Nanobody design against a bacterial N-acetyltransferase

The target is a bacterial N-acetyltransferase, or possibly one domain of it: MRNISIAIHEQYQKQGIGSKLLDCLLELADRHLRLIRIELDVTARNERALHLYERKGFKKEGLLEKVHYSQGALQDVIIMGRVQNF

The starting nanobody, numbered sequentially along its chain, is: QVQLVETGGGLVQAGGSLRLSCAASGNIDGIQLTGWYRQAPGKQRELVAAIATGNILMYADSVQGRFTISRDNAKNAVYLQMNSLTPEDTAVYFCNAARLDLDRRRPLEEYWGQGTQVTVSS

Predicted starting complex, target first:
Amino acid sequence: MRNISIAIHEQYQKQGIGSKLLDCLLELADRHLRLIRIELDVTARNERALHLYERKGFKKEGLLEKVHYSQGALQDVIIMGRVQNF
Amino acid sequence: QVQLVETGGGLVQAGGSLRLSCAASGNIDGIQLTGWYRQAPGKQRELVAAIATGNILMYADSVQGRFTISRDNAKNAVYLQMNSLTPEDTAVYFCNAARLDLDRRRPLEEYWGQGTQVTVSS
Repeated sequence: MRNISIAIHEQYQKQGIGSKLLDCLLELADRHLRLIRIELDVTARNERALHLYERKGFKKEGLLEKVHYSQGALQDVIIMGRVQNF
Repeated sequence: QVQLVETGGGLVQAGGSLRLSCAASGNIDGIQLTGWYRQAPGKQRELVAAIATGNILMYADSVQGRFTISRDNAKNAVYLQMNSLTPEDTAVYFCNAARLDLDRRRPLEEYWGQGTQVTVSS
């Protein structure tokens, strides 16, 4: 069994991952784990996180409508992926 | 100055469940990343799941949807709930904790547990 990717999930009511922590996690994934793909999900309303992830090379790959209950309502979730060649 | 003690491994039938625990003691302030790695015979150690500051959860693709990592800050413990186990999950599972150098994007200090064997029979 060999993993080629990981998925990152934000929890409810968290501010999301900070830019420096994200950079560190990406560096560990790229250099130490040699993962080809990193994917994450993010609620579609979290524009700050979406912009941050796009700046770090993630691309939107899909939309899951009304799959995540948060803040009193069902939320859409965007799946984002980042592919790295080694 | 950090000790990690793993418990919960064992033998289980395919389709079964196990819950691994990692208890941390010592000077645990500043640990930013805690997680589980596994190593099967003849294979490289691989990340299984991790939890970072801010409850950022990471899962390897092979365990996504089946395993859940969680943290109990009151007990200084991290758990891995493993469901729908298959023989391919057989490995020694290691707890890892790290303080990170965010400016240099690397660990400052890493700590490892002794490992606990998980064996999934068909």

All structures and binding outcomes here are computed predictions, not measurements.

The first design changes the starting nanobody, our initial reference, by L57T, Y59V and D103W. With these in place, the reference is predicted to be the far better binder. In the binder's CDR2 loop, L57 and Y59 form backbone hydrogen bonds with target H9 and A7, and lie against target Q11 and H9. In CDR3, D103 forms a salt bridge with target K20. Tryptophan removes that charge, and the shorter threonine and valine may cover less surface, but the variant cannot be placed reliably enough to tell.

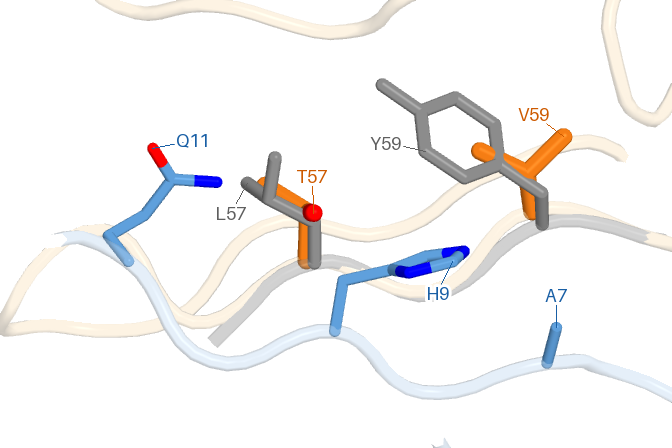
Y59V and L57T overlaid on the reference pose near target A7, H9 and Q11, with old side chains gray, new ones orange and target residues blue. Dashes in these pictures mark polar contacts in a single prediction; the description keeps to bonds found in a majority of the models.

The thing to know about I56A, L100T and L102T is that together they greatly weaken the predicted interaction. Binder I56 rests on target E10 and I17, while the two CDR3 leucines meet a target helix, L100 at C24 and L102 at K20, L21 and C24. The new contacts are uncertain, but all three replacements are smaller and less hydrophobic, so lost packing is a plausible cause.

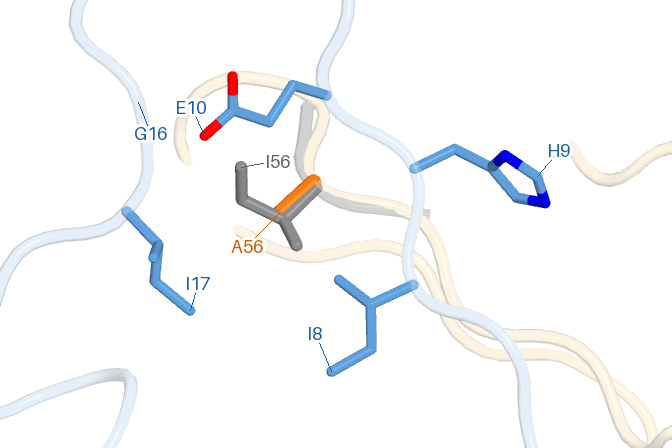
I56A overlaid on the reference pose near target E10 and I17.

I56T, Y59M and D101I versus the reference gives a large predicted advantage to the reference. Threonine would put a polar group beside target I17, and methionine removes the aromatic ring lying against target H9. Binder D101 only grazes target C24 to begin with. No dependable arrangement emerges for the variant, so the cost cannot be assigned to one change.

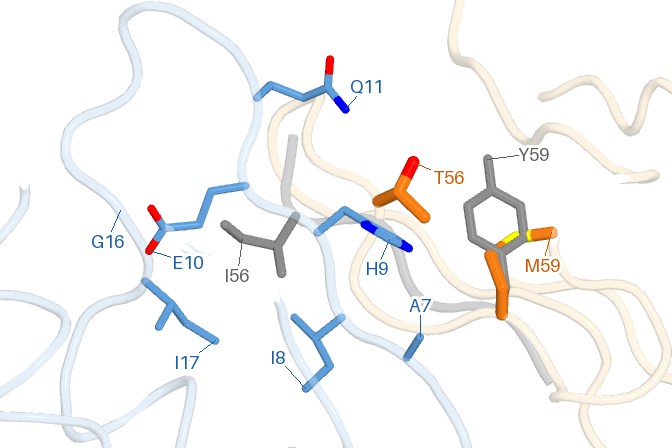
I56T and Y59M overlaid on the reference pose near target A7, H9, E10 and I17.

If N55D, I56P and L108S go ahead, the reference is expected to remain much the better binder. Binder N55 sits against target Q11, and aspartate keeps its size while adding a negative charge. Proline restricts the backbone next door, where I56 meets target E10 and I17. Binder L108 has no consistent partner. A disturbed CDR2 shape is possible, though the variant's position is too uncertain to confirm it.

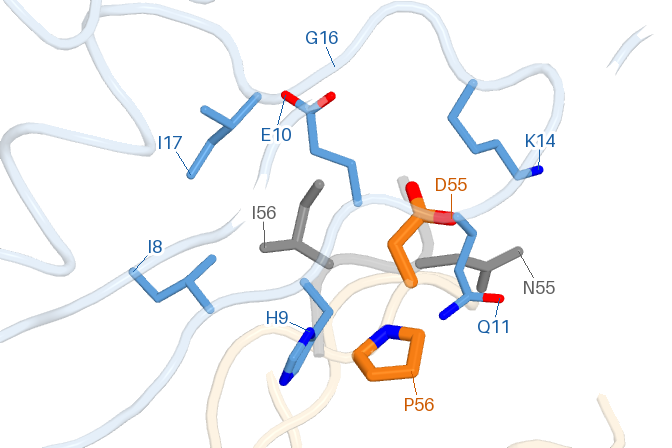
N55D and I56P overlaid on the reference pose near target E10, Q11 and I17.

The combined effect of T53F, N55W and Y59W is to weaken the modelled interaction. In the reference, binder T53 brushes target L21, N55 meets target Q11 and Y59 meets target H9. Three larger aromatic side chains may be more than this stretch of the interface can accommodate, but there are no trustworthy new contacts to test that idea.

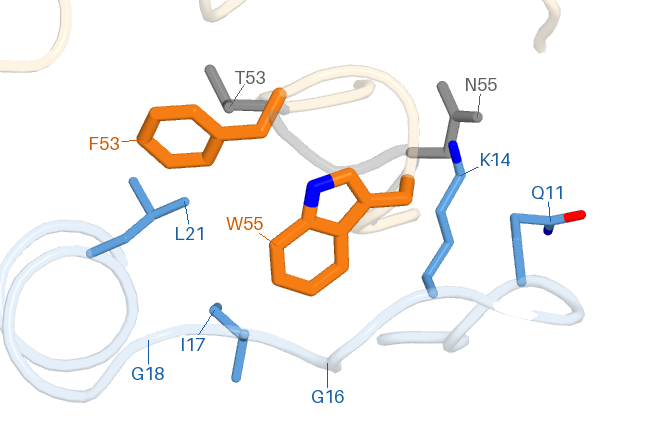
N55W and T53F overlaid on the reference pose near target Q11, I17 and L21.

Set I56D, D103Y and R105Y against the reference, and predicted binding strongly favors the reference. Binder R105 lies along target D23, C24 and E27 and forms a salt bridge with D23, complementing the one between binder D103 and target K20. The tyrosines can make neither bridge, and D56 would bring a charge next to the hydrophobic target I17. Any of these could hurt, and the variant's placement is unresolved.

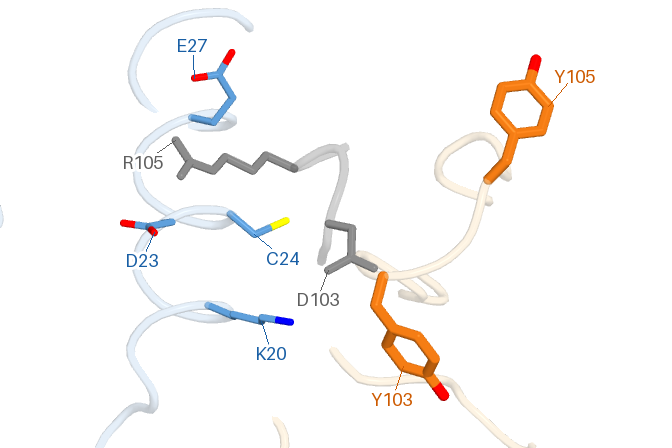
R105Y and D103Y overlaid on the reference pose near target K20, D23, C24 and E27.

Making G54Q, M58V and R105Y leaves the reference far ahead as a predicted binder. Binder M58 reaches a hydrophobic patch of target I6, I8 and L25, which a short, branched valine may not span. Tyrosine again removes the charge facing target D23. Binder G54 has no stable contact, although replacing a glycine can limit how a loop bends. Where the new side chains would sit is unclear.

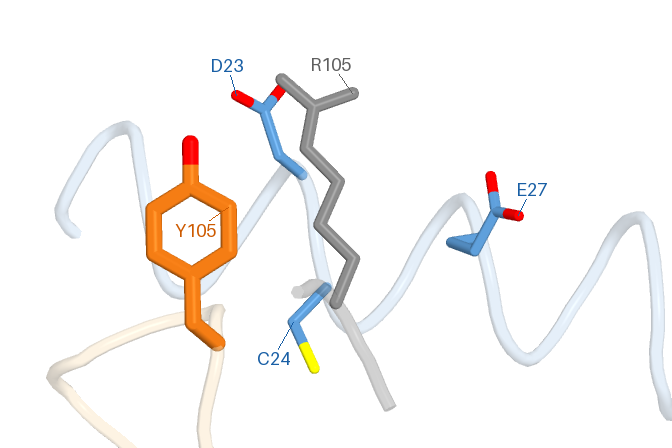
R105Y overlaid on the reference pose near target D23, C24 and E27.

What N55Y, L102D and R106S do together is sharply weaken the computed interaction. Aspartate at binder position 102 might seem a good partner for target K20, but the leucine it replaces also covers target L21 and C24, which are poor surroundings for a charge. Tyrosine adds bulk near target Q11, and binder R106 gives up only a glancing contact with target C24. The variant has no reliable binding geometry to separate these effects.

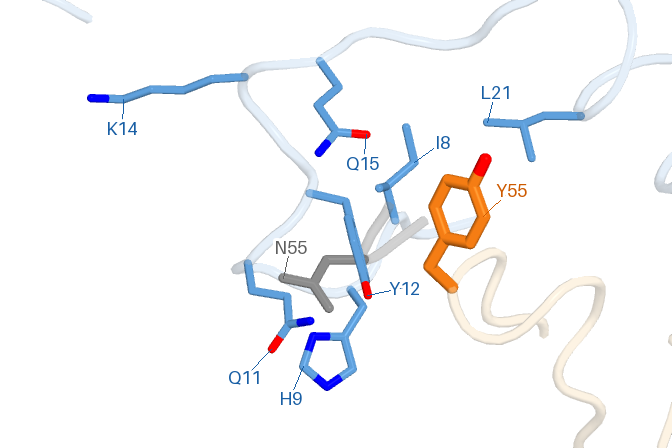
N55Y with target residues including H9, Q11 and Y12.

L33R, L57F and L100V versus the reference comes out heavily on the reference's side in predicted binding. Each change removes a binder leucine from the interface: L33 in CDR1 from target L25, L57 from target Q11 and L100 from target C24. A charged arginine facing a leucine looks like the worst match, though that is an inference from chemistry, since the new contacts are undetermined.

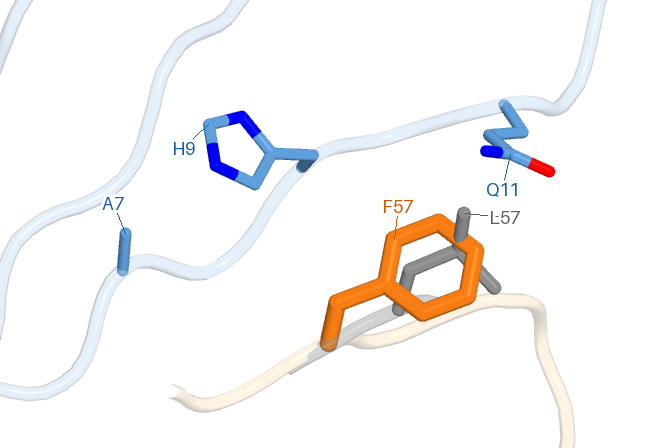
L57F with target A7, H9 and Q11.

If the binder takes L100H, D103S and R105Y, the reference is predicted to outperform it by a wide margin. All three positions face the target helix. Histidine is more polar than the leucine on target C24, and the other changes remove the charges paired with target K20 and D23. CDR3 may lose much of its grip, although the model cannot place this variant with confidence.

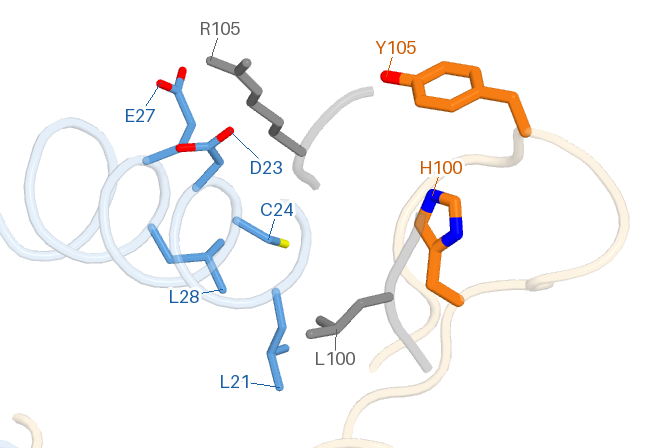
R105Y and L100H overlaid on the reference pose near target D23, C24 and E27.

The thing to know about L33A, G54I and L102K is that they make the expected interaction much weaker. Alanine shortens the side chain that reaches target L25, isoleucine fills out a CDR2 glycine with no regular partner, and lysine would put a positive charge near target K20. Lost packing and repulsion are both reasonable guesses in the absence of a dependable complex. The starting nanobody is still the reference.

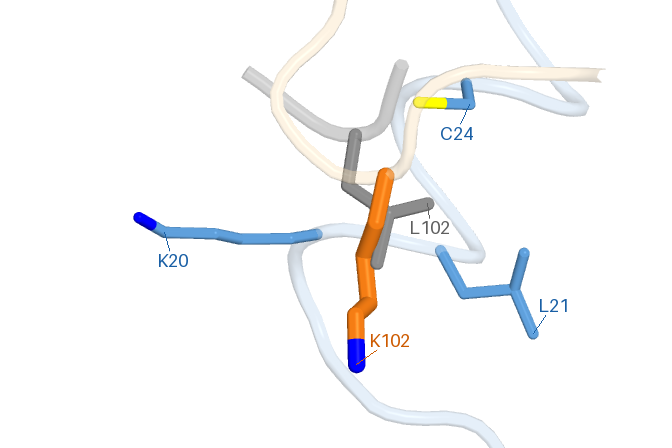
L102K with target K20, L21 and C24.

N55G, I56P and R105H versus the reference gives the predicted advantage to the variant. Binder G55 only skims target H9, Q11 and Q13. P56 keeps the contact with target I17 but loses E10, and H105 stays on target D23 and C24 without the salt bridge or the E27 contact. Elsewhere, binder D61 gains a hydrogen bond to the backbone of target S5, while L102 loses target L21 and C24 and P107 loses target L28.

These contacts, mostly losses, do not explain the gain. One possibility is that glycine lets CDR2 adopt a more suitable shape, which would fit the poor showing of the same proline beside D55. All three changes carry forward into the new reference.

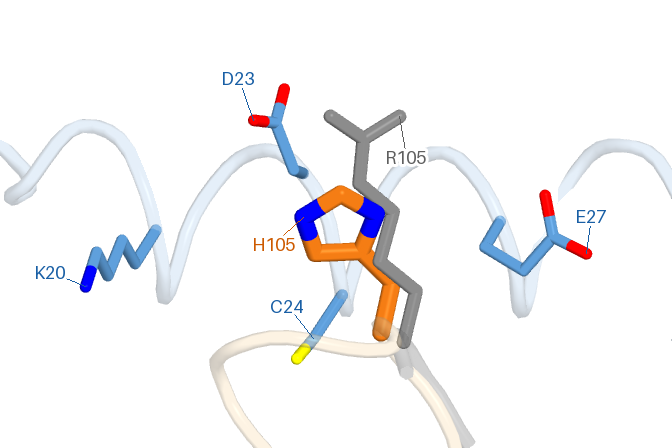
R105H with target K20, D23, C24 and E27.

If G55N, H105R and E110D go ahead, the new reference is predicted to be by far the better binder. Two of these restore starting residues, replacing the glycine near target Q11 and the histidine on target D23 and C24. Binder E110, in CDR3, has no lasting contact. The variant's contacts are unreliable, but arginine suited target D23 before, so suspicion falls more naturally on losing glycine beside P56.

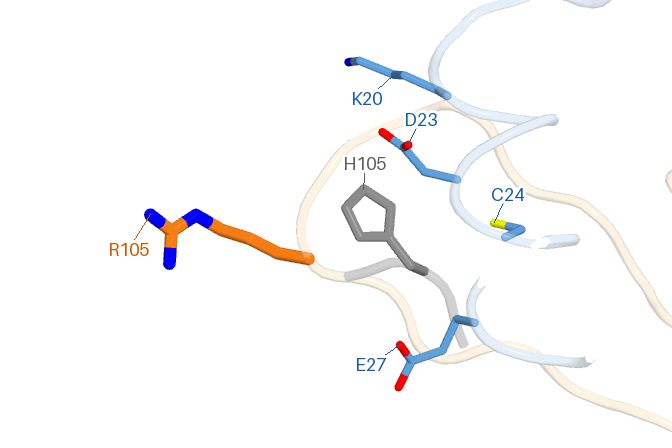
H105R overlaid on the reference pose near target K20, D23, C24 and E27.

Taken together, L57Y, Y59K and L100Y greatly weaken the predicted interaction. Binder positions 57 and 59 pair with the target strand at H9 and A7 through backbone atoms, which the new residues still have. Their side chains may matter too: lysine lacks the ring that lies on target H9, and the tyrosines bring extra bulk toward target Q11 and C24. No clear docking arrangement shows which is at fault.

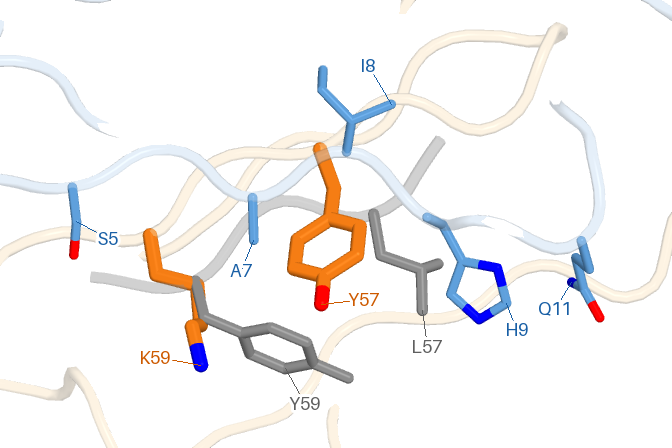
L57Y and Y59K with target A7, H9 and Q11.

Compare G55D, L57V and H105R with the reference, and the reference holds a large advantage in modelled binding. Valine shortens the side chain against target Q11, and arginine could restore the salt bridge with target D23, though the variant's position is too doubtful to say. Once again, a design with P56 and no glycine before it fares badly, consistent with a need for flexibility there.

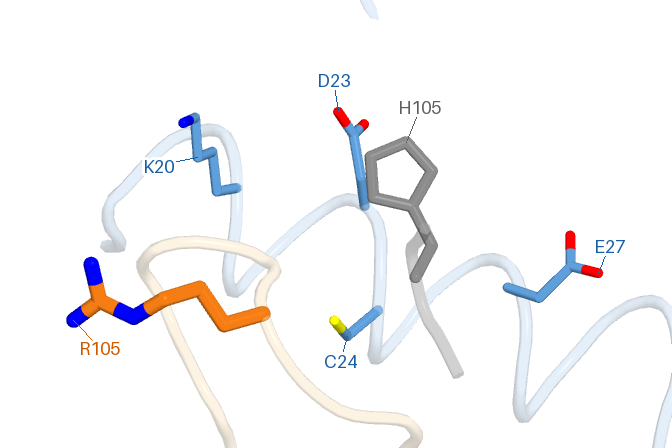
H105R overlaid on the reference pose beside target K20, D23, C24 and E27.

If P56I, H105R and E110D go ahead, the reference is predicted to be outperformed. Binder I56 regains target E10 alongside I17. R105 leaves target C24 but recovers the salt bridge with D23, lies against K20 and hydrogen bonds to S19, despite approaching the like-charged target K56. D110, like E110, makes no consistent contact.

In the framework, binder Y37 now meets target L33, Q44 meets target R2 and the L47 backbone hydrogen bonds to target N3. Binder A60 and D61 lose their contacts with target N3, and D61 loses a hydrogen bond to the target I4 backbone. The recovered packing and charge pairing plausibly help, though no change is tested alone. All three are kept.

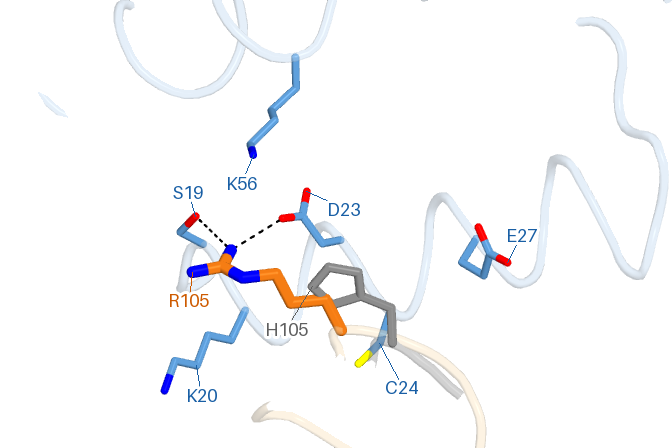
H105R with target S19, K20, D23 and K56.

This is the best design overall, predicted to bind far better than the start, with an interface modelled at moderate confidence: QVQLVETGGGLVQAGGSLRLSCAASGNIDGIQLTGWYRQAPGKQRELVAAIATGGILMYADSVQGRFTISRDNAKNAVYLQMNSLTPEDTAVYFCNAARLDLDRRRPLEDYWGQGTQVTVSS

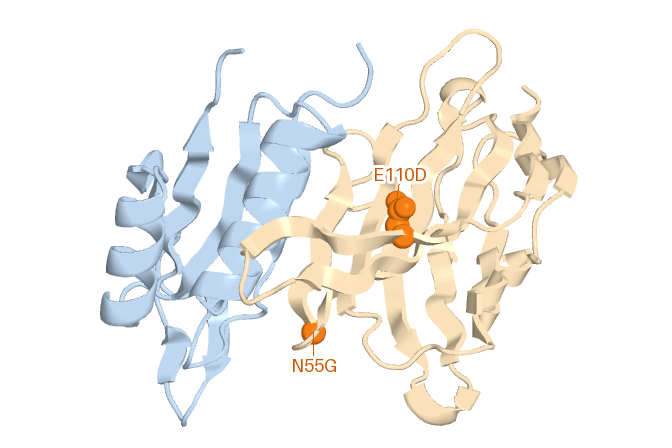
The whole final complex, with the target pale blue, the binder pale orange and side chains that differ from the start as orange spheres.

Only N55G and E110D separate it from the start. Glycine is the likelier contributor, because position 110 has no steady partner, while the backbones of binder G54 and G55 now hydrogen bond to target Q13 and Q11. No design isolates it, however.

Against this target, the predictions favor a binder that pairs its backbone with the target strand, using L57, Y59 and D61 opposite target H9, A7 and S5. Just ahead of that segment they favor glycine at 55 and a nonpolar side chain at 56 for target I17, with isoleucine in the best design and proline succeeding only beside glycine. On the target helix, they favor hydrophobic residues, with binder L33 and M58 on target L25, L100 on target C24 and L102 on target K20 and L21. Beside these sit a negative charge at 103 for target K20 and arginine at 105 for target D23, although histidine is tolerated there.

The predictions disfavor designs that shrink or charge those hydrophobic residues, crowd CDR2 with larger aromatics, or remove both salt bridges. Because every design combines several changes, these warnings apply more firmly to the combinations than to any single substitution.